The target is 50S ribosomal protein L11 methyltransferase from a Chloroflexota bacterium, or possibly one domain of it: MKIDLYIARGDAIAEDALTVIAEGASSAGLDDAAIETIEVASDDEARALRCLGSPTIRVEGLDIEYGEREPPETTSGDRYYSTPEGWRRLPTAGMVAFAIRETRARLGGGS

The starting design is a 72-residue helical minibinder: QDFEFELEEEIEVLEEAIARGKDIEYLEFFLHVNFQRFVRRIRRNFDPEEAEKLIERLIEIFEALYEAIRSR

Here is the predicted structure of the unmutated complex.
Amino acid sequence: MKIDLYIARGDAIAEDALTVIAEGASSAGLDDAAIETIEVASDDEARALRCLGSPTIRVEGLDIEYGEREPPETTSGDRYYSTPEGWRRLPTAGMVAFAIRETRARLGGGS
Amino acid sequence: QDFEFELEEEIEVLEEAIARGKDIEYLEFFLHVNFQRFVRRIRRNFDPEEAEKLIERLIEIFEALYEAIRSR
Repeated sequence: MKIDLYIARGDAIAEDALTVIAEGASSAGLDDAAIETIEVASDDEARALRCLGSPTIRVEGLDIEYGEREPPETTSGDRYYSTPEGWRRLPTAGMVAFAIRETRARLGGGS
Repeated sequence: QDFEFELEEEIEVLEEAIARGKDIEYLEFFLHVNFQRFVRRIRRNFDPEEAEKLIERLIEIFEALYEAIRSR
């Protein structure tokens, strides 16, 4: 299962984002997750990559917050997630785990 | 300053939607989308230090809106 992390060039949050993704993947029983970090250097690159802000996290191409209902606007700027503890620059590991579990069910694991 | 006026008007629209009993899932999605739109507008129109101050205020406002949706 592939996880893509879109991070703005120079965004200090990158290491913490990788940590949260790894924790969510482990919680969902996905120890073989392939995490690719994609640097976004400009708003033009964000448009080409459909980056919804830094960090954007996609599991098998689907944004963990929006799923298939992504807004049309893109940006290389800061992104905030609505978490149970408030609006934060990072999702919770639980949000990542949930997205992985939904994706596994959707793909059927080979069914 | 113009941003603050626009934000107040959009908050009033959200408050009216909450009062009308709109679907909770719709309102939460609408908050997600609008929060990101405001952050982008702030970052484009203000210096980094000013932008951080405005985003802190935006967070406080949207947390109150989220609570209002949840407490219905």

The site on the target consists mostly of loops and strands. It offers aromatic side chains at Tyr66, Tyr80 and Trp87, acidic ones at Asp43, Glu65, Glu73 and Asp78, and basic ones at Arg69, Arg79 and Arg88. All structures and outcomes here are computed, and none has been confirmed by experiment. Each round alters the parent sequence, meaning the best design so far.

## Round 1: Leu31

The binder receives isoleucine in place of Leu31, in helix 2. The starting design cannot be placed reliably on the target, so the leucine's contacts are unknown. The predicted binding verdict is neutral, and the parent sequence stands. Ile31 rests against target Trp87, but this contact brings no evident advantage.

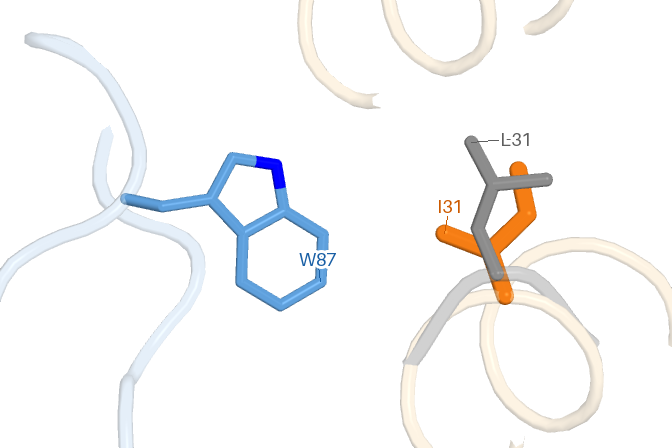
Isoleucine in place of Leu31 beside target Trp87, with the old side chain gray, the new one orange and the target residue blue. Dashes in these pictures mark polar contacts in a single prediction; the text follows the consensus of the predictions, so the two can differ.

## Round 2: Phe62 and Tyr66

Helix 3 of the binder takes isoleucine in place of Phe62 and proline in place of Tyr66, neither of which has established contacts. The target is predicted to be engaged worse than by the parent sequence, and both are dropped. The variant also lacks a dependable placement. Proline may disrupt the helix, although the two effects cannot be separated.

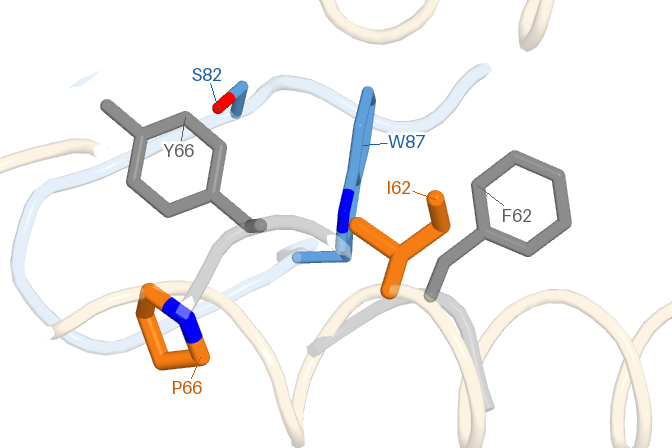
Isoleucine and proline in place of binder Phe62 and Tyr66, with target Ser82 and Trp87.

## Round 3: Phe35

Methionine goes in place of Phe35, a helix 2 residue whose partners are likewise undefined. The computed outcome is an improvement, and Met35 joins the parent sequence. It lies against target Tyr80 and Trp87. A flexible, nonpolar chain probably adapts to these two rings more easily than a rigid phenyl group does.

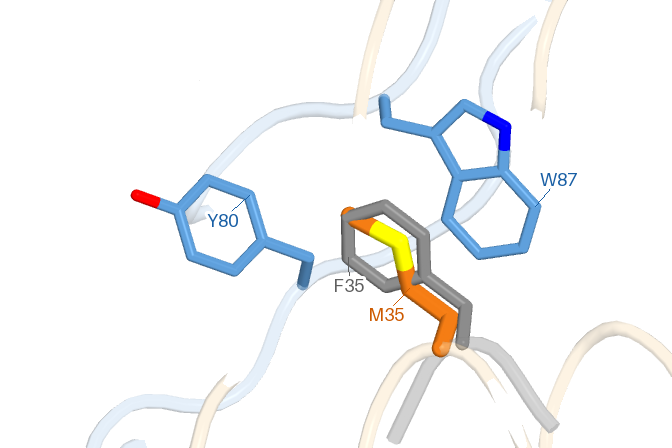
Methionine in place of Phe35, with target Tyr80 and Trp87.

## Round 4: Phe62 and Glu63

Helix 3 takes tyrosine in place of Phe62, which contacts target Trp87, and leucine in place of Glu63, which contacts target Gly86. Put simply, the binder is expected to stick far less tightly, and neither is kept. Its position on the target becomes uncertain. Burying a hydroxyl or removing a carboxylate could be responsible, but no contacts are available to decide.

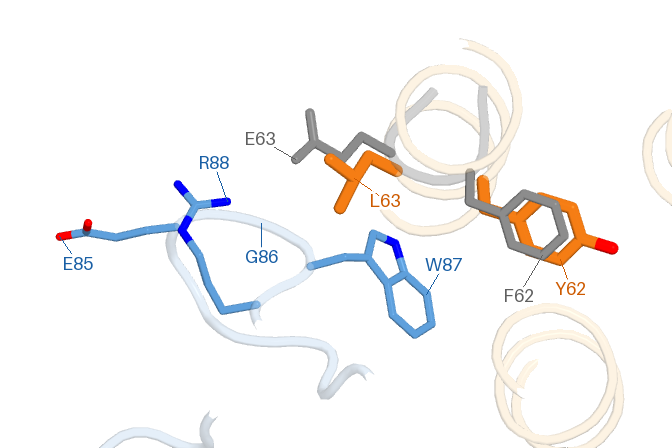
Tyrosine and leucine in place of Phe62 and Glu63, overlaid on the earlier pose, with target Glu85, Gly86, Trp87 and Arg88.

## Round 5: Arg43

The substitution is glutamine in place of Arg43, which forms a salt bridge from helix 2 to target Asp78. The modelled verdict is favorable, and Gln43 is carried forward. It packs against that aspartate and hydrogen-bonds to both its side chain and its backbone. A shorter amide reaching both parts apparently suits this loop better than a long, charged side chain.

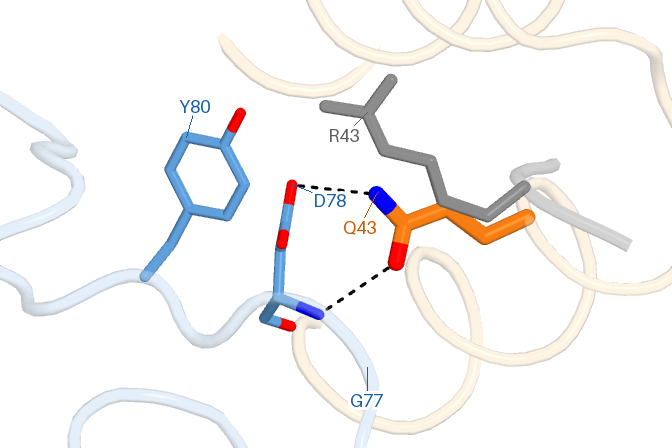
Glutamine in place of Arg43, with target Gly77, Asp78 and Tyr80.

## Round 6: Leu31

Isoleucine is tried again in place of Leu31, which now grazes target Trp87. The variant is predicted to engage the target about as well as the parent sequence, so leucine stays. Ile31 meets the tryptophan more fully, and binder Gln36 gains a hydrogen bond to the backbone of target Tyr80. Added contacts need not add up to a better design.

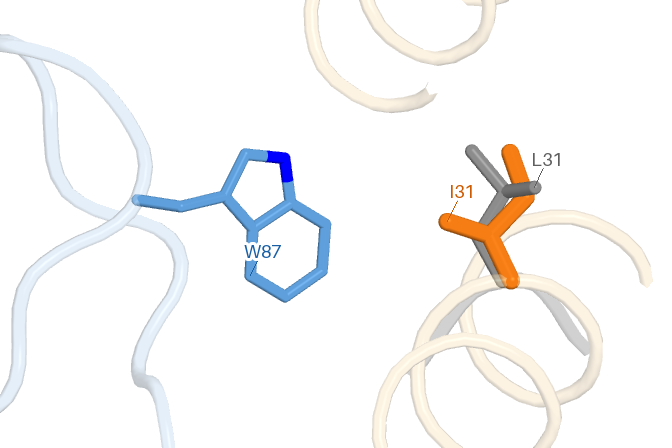
Isoleucine in place of Leu31, next to target Trp87.

## Round 7: Phe29 and Glu63

Leucine goes in place of Phe29, which leans from helix 2 onto target Tyr66 and Arg69, and glycine in place of Glu63, which skims target residues 85 to 87. The computed outcome is essentially no change, and neither is adopted. Leu29 retains only the tyrosine contact, and Gly63 brushes target Trp87. Binder His32 gains a hydrogen bond to target Glu65, while binder Arg37 and Val39 lose their respective contacts with target Glu73 and Asp78. Gains and losses may cancel.

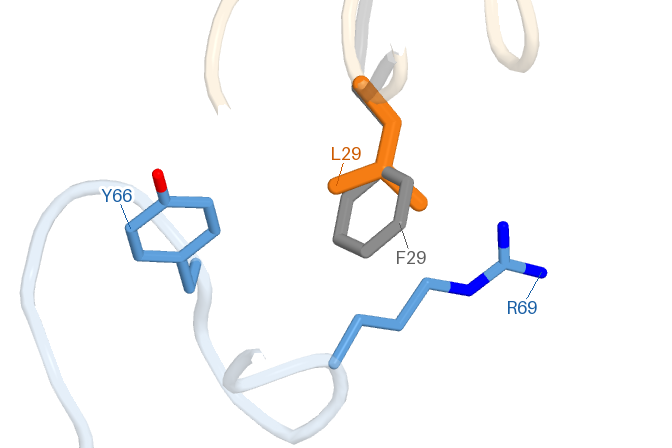
Leucine in place of Phe29, with target Tyr66 and Arg69.

## Round 8: Binder Tyr66

Helix 3 receives threonine in place of Tyr66, which makes only glancing contact with target Ser82 and Trp87. The binder is predicted to stick more tightly, and Thr66 enters the parent sequence. It hydrogen-bonds to target Trp87, and binder Glu63 gains a salt bridge to target Arg88. The smaller residue may let this helix settle against the target strand.

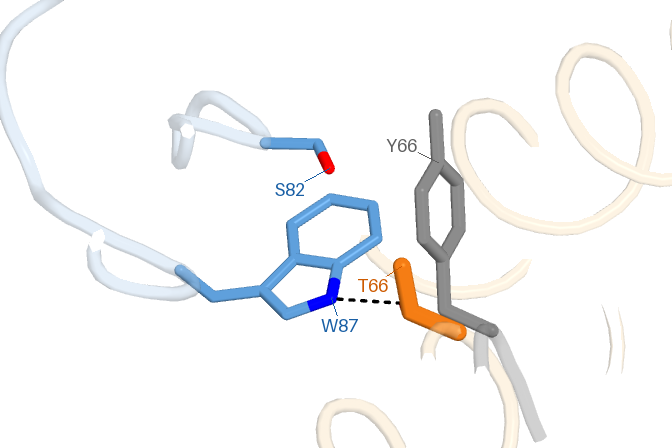
Threonine in place of binder Tyr66, with target Ser82 and Trp87.

## Round 9: Val39

Methionine goes in place of Val39, a helix 2 residue seated against target Asp78 and Tyr80. The predicted verdict is strongly unfavorable, so valine remains. Met39 touches only the tyrosine. Binder Gln43 loses a hydrogen bond to target Asp78, although binder Arg70 gains one to the backbone of target Thr83. The longer side chain probably crowds a closely fitted spot and disturbs its neighbors.

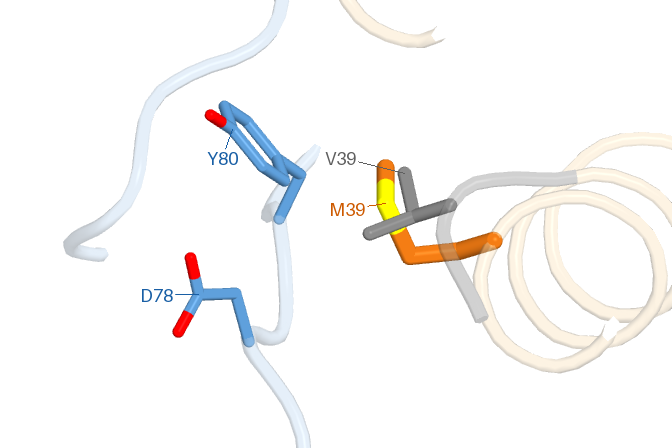
Methionine in place of Val39, with target Asp78 and Tyr80.

## Round 10: Val13 and Gln36

This round puts glutamate in place of Val13, in helix 1, and asparagine in place of Gln36, in helix 2. Val13 has no lasting target contact, whereas Gln36 touches target Thr75 and hydrogen-bonds to the backbone of target Asp78. Modelled engagement is better than with the parent sequence, and both are kept.

Asn36 packs against target Arg79 and bonds to the backbone of target Tyr80. Binder Val33 now reaches target Tyr66, and binder Arg40 reaches target Glu73 and Thr75. Since Glu13 stays off the interface, the shorter amide is the likelier cause, though it is not tested alone.

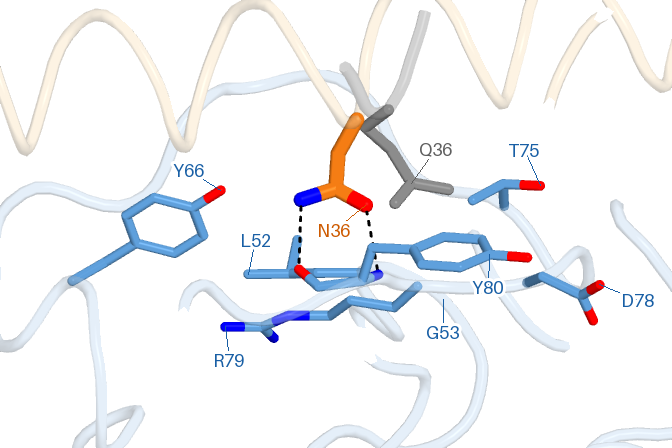
Asparagine in place of Gln36, with target residues including Thr75, Asp78, Arg79 and Tyr80.

## Round 11: Phe29 and Leu31

The binder takes asparagine in place of Phe29, which lies on target Tyr66 and Arg69, and tyrosine in place of Leu31, which lies on target Trp87. The computed outcome is a large loss, and the pair is discarded. Asn29 has no stable partner, Tyr31 still meets the tryptophan, and binder His32 gains a backbone hydrogen bond with target Tyr66. Lost packing at position 29, added bulk at 31, or both could be responsible.

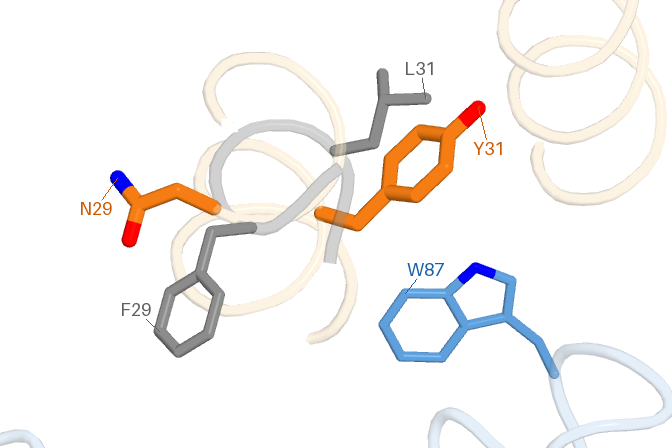
Asparagine and tyrosine in place of Phe29 and Leu31 near target Trp87, with the old binder overlaid on the new pose.

## Round 12: Arg70

Helix 3 receives glutamine in place of Arg70, which lightly touches target Ser82 and Thr83. The binder is expected to stick much as before, and the parent sequence is unchanged. Gln70 makes no persistent contact, and binder Arg37 stops packing against target Glu73. Both interactions appear peripheral.

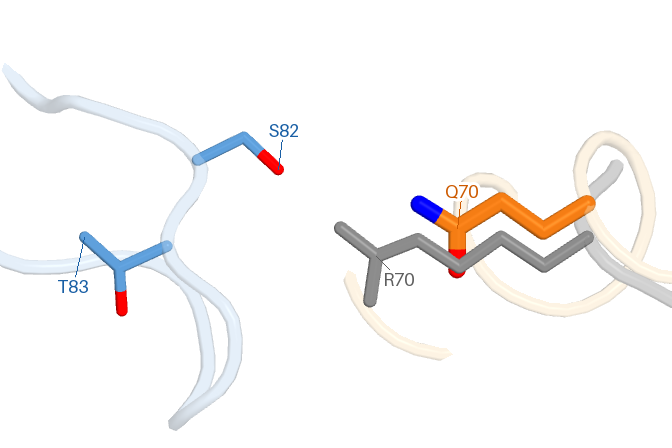
Glutamine in place of Arg70, with target Ser82 and Thr83.

## Round 13: Arg37 and Gln43

Lysines go in place of Arg37, salt-bridged to target Glu73, and Gln43, hydrogen-bonded to target Asp78. The predicted binding verdict is unfavorable, and neither is retained. Lys37 finds no steady partner, while Lys43 trades the hydrogen bonds for a salt bridge. Packing also shifts along helix 2, with gains at target Pro71 and losses at target Tyr66, Glu73 and Asp78. The result fits the preference for an amide in round 5, although position 37 may contribute.

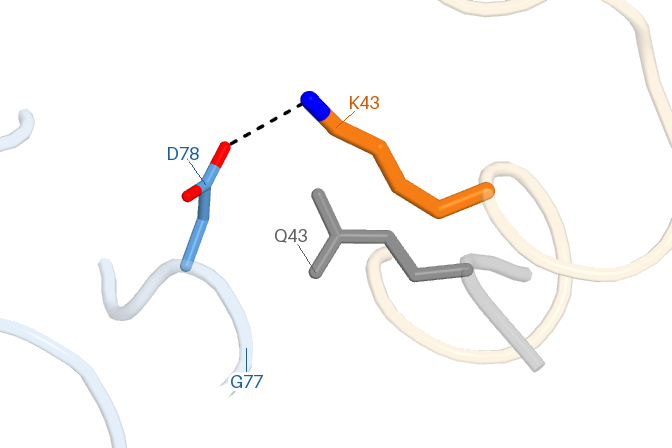
Lysine in place of Gln43, with target Gly77 and Asp78.

## Round 14: Arg40 and Arg70

The substitutions are isoleucine in place of Arg40 and lysine in place of Arg70. Arg40 lies along target Glu73 and Thr75 and hydrogen-bonds to the backbone of target Thr74, while Arg70 grazes target Ser82 and Thr83. Predicted engagement is far worse, and the parent sequence stands. No reliable complex emerges to explain why. Because position 70 tolerates glutamine, suspicion falls on a hydrophobic isoleucine facing a polar loop.

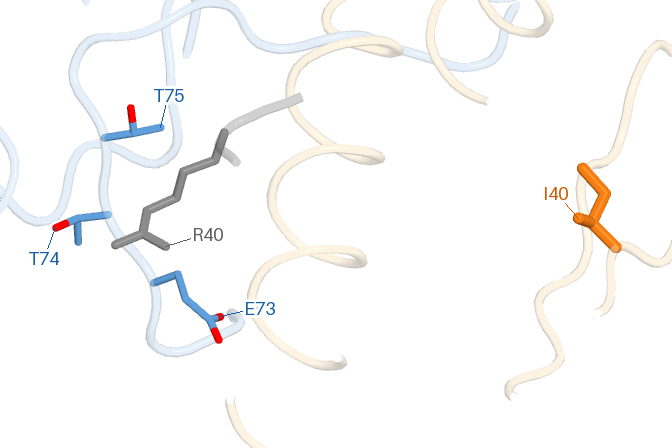
Isoleucine in place of Arg40, overlaid on the earlier pose, with target Glu73, Thr74 and Thr75.

## Round 15: Ile55

Leucine goes in place of Ile55, which presses from helix 3 against target Tyr80. The computed outcome is no appreciable change, and isoleucine stays. Leu55 only just reaches the ring, binder Val33 picks up target Pro71, and binder Arg37 loses its packing with target Glu73. The exact shape of this hydrophobic residue seems to matter little.

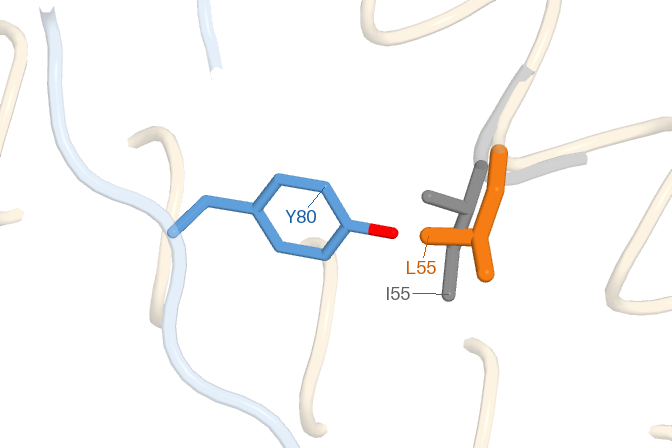
Leucine in place of Ile55, with target Tyr80.

## Round 16: Tyr26 and His32

Helix 2 takes glutamate in place of Tyr26 and isoleucine in place of His32. Tyr26 has no regular target partner, while His32 hydrogen-bonds to target Glu65 and packs against it, Ser82 and Trp87. Put simply, the binder is predicted to stick more tightly, and both are carried forward.

Glu26 forms a salt bridge with target Arg69. Ile32 gives up the hydrogen bond but keeps the packing and extends it to target Tyr66. Binder Asn36 and Glu63 lose touch with target Arg79 and Gly86, respectively. The gain may come from charge pairing, a better nonpolar fit among the rings, or both.

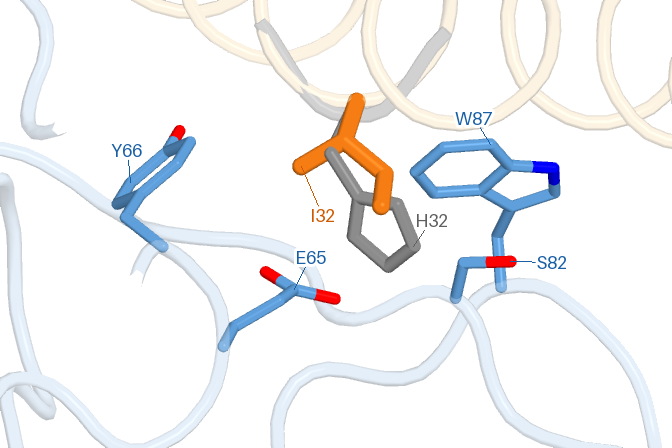
Isoleucine in place of His32, with target Glu65, Tyr66, Ser82 and Trp87.

## Round 17: Val33 and Val39

Alanine goes in place of Val33, which contacts target Tyr66, and lysine in place of Val39, which contacts target Asp78 and Tyr80. The modelled verdict is strongly unfavorable, and both valines remain. Ala33 scarcely reaches its tyrosine. Lys39 keeps target Tyr80 and bonds to the backbone of target Asp78, but binder Leu31, Asn36 and Arg37 all lose interactions. As in round 9, a long residue at 39 may unsettle the helix, though the alanine could share responsibility.

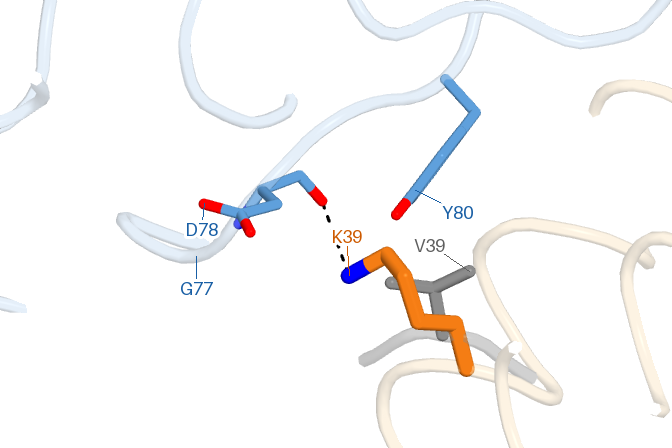
Lysine in place of Val39, with target Gly77, Asp78 and Tyr80.

## Round 18: Glu10 and Phe38

The binder receives methionine in place of Glu10, in helix 1, and isoleucine in place of Phe38, in helix 2. Neither original residue consistently touches the target. The computed outcome is an improvement, and both join the parent sequence. The new residues also stay off the interface, while binder Arg37 and Val39 let go of target Glu73 and Asp78, respectively. The contacts do not explain the gain, which might arise within the binder's own fold.

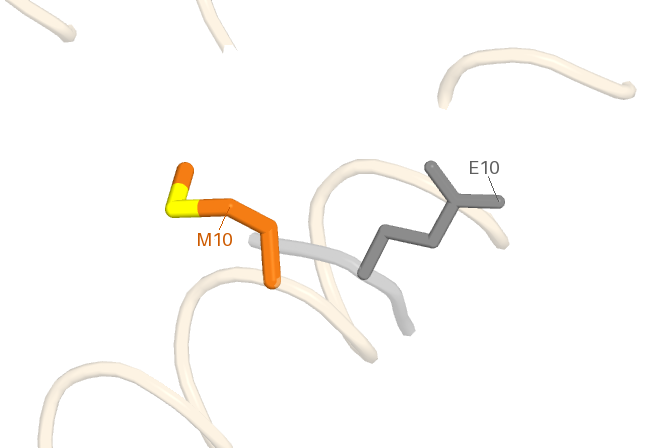
Methionine in place of Glu10, with the old binder overlaid on the new pose and no target residue near enough to draw.

## Round 19: Phe29 and Arg40

Asparagine goes in place of Phe29, which rests on target Tyr66 and Arg69, and threonine in place of Arg40, which rests on target Glu73 and Thr75. The binder is expected to stick about as before, and neither is adopted. Asn29 and Thr40 merely brush target Tyr66 and Thr75, respectively. Binder Arg37 regains its salt bridge to target Glu73, perhaps offsetting the one lost between binder Glu26 and target Arg69. This tolerance points toward Tyr31 in round 11 and suggests that losing Arg40 does not alone explain round 14, although the parent sequences differ.

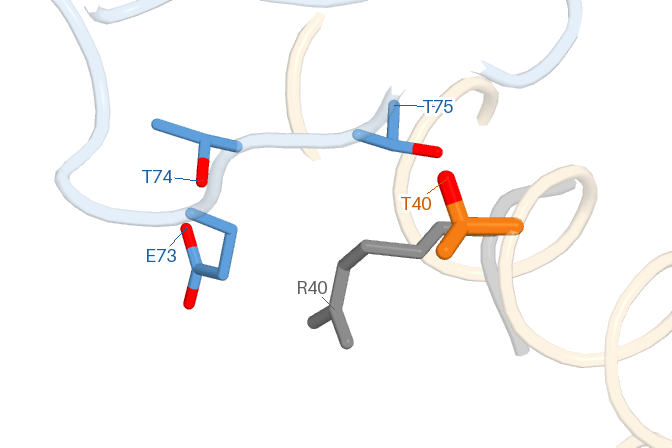
Threonine in place of Arg40, with target Glu73, Thr74 and Thr75.

## The resulting design

The best design comes from round 18. Its predicted binding is far better than that of the start, and its interface is modelled with confidence. It carries Met10, Glu13, Glu26, Ile32, Met35, Asn36, Ile38, Gln43 and Thr66: QDFEFELEEMIEELEEAIARGKDIEELEFFLIVNMNRIVRRIQRNFDPEEAEKLIERLIEIFEALTEAIRSR

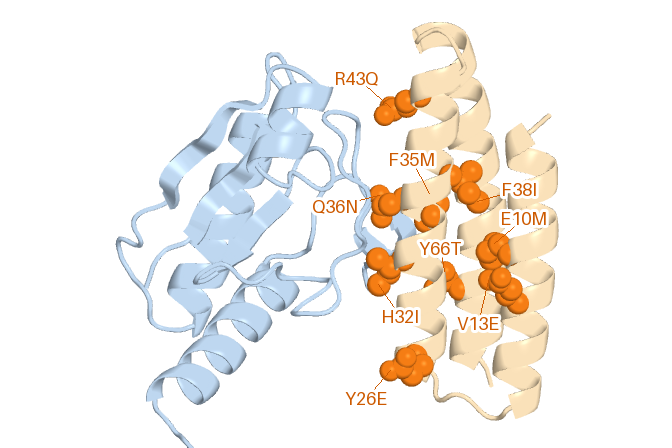
The whole final complex, with the target pale blue, the binder pale orange and side chains that differ from the start as orange spheres.

The predictions favor a binder whose helix 2 lays nonpolar side chains across target Tyr66, Tyr80 and Trp87. Flexible methionine at 35 and compact valine at 39 are each supported by a single substitution. Leu31, Ile32, Val33 and the more replaceable Phe29 complete this face, while helix 3 adds Ile55 and Ile59 against target Tyr80 and Phe62 against target Trp87.

Around this core, the predictions favor modestly sized hydrogen-bonding residues: glutamine at 43 for target Asp78, threonine at 66 for target Trp87 and, less certainly, asparagine at 36 for the backbone of target Tyr80. Binder Glu26, Arg44 and Glu63 pair with target Arg69, Asp43 and Arg88, respectively, though none of these salt bridges is tested alone.

The predictions argue against long side chains at binder position 39 and positive ones at 43. On the weaker evidence of paired substitutions, they also discourage tyrosine at 31, isoleucine at 40, proline at 66, and tyrosine at 62 together with leucine at 63.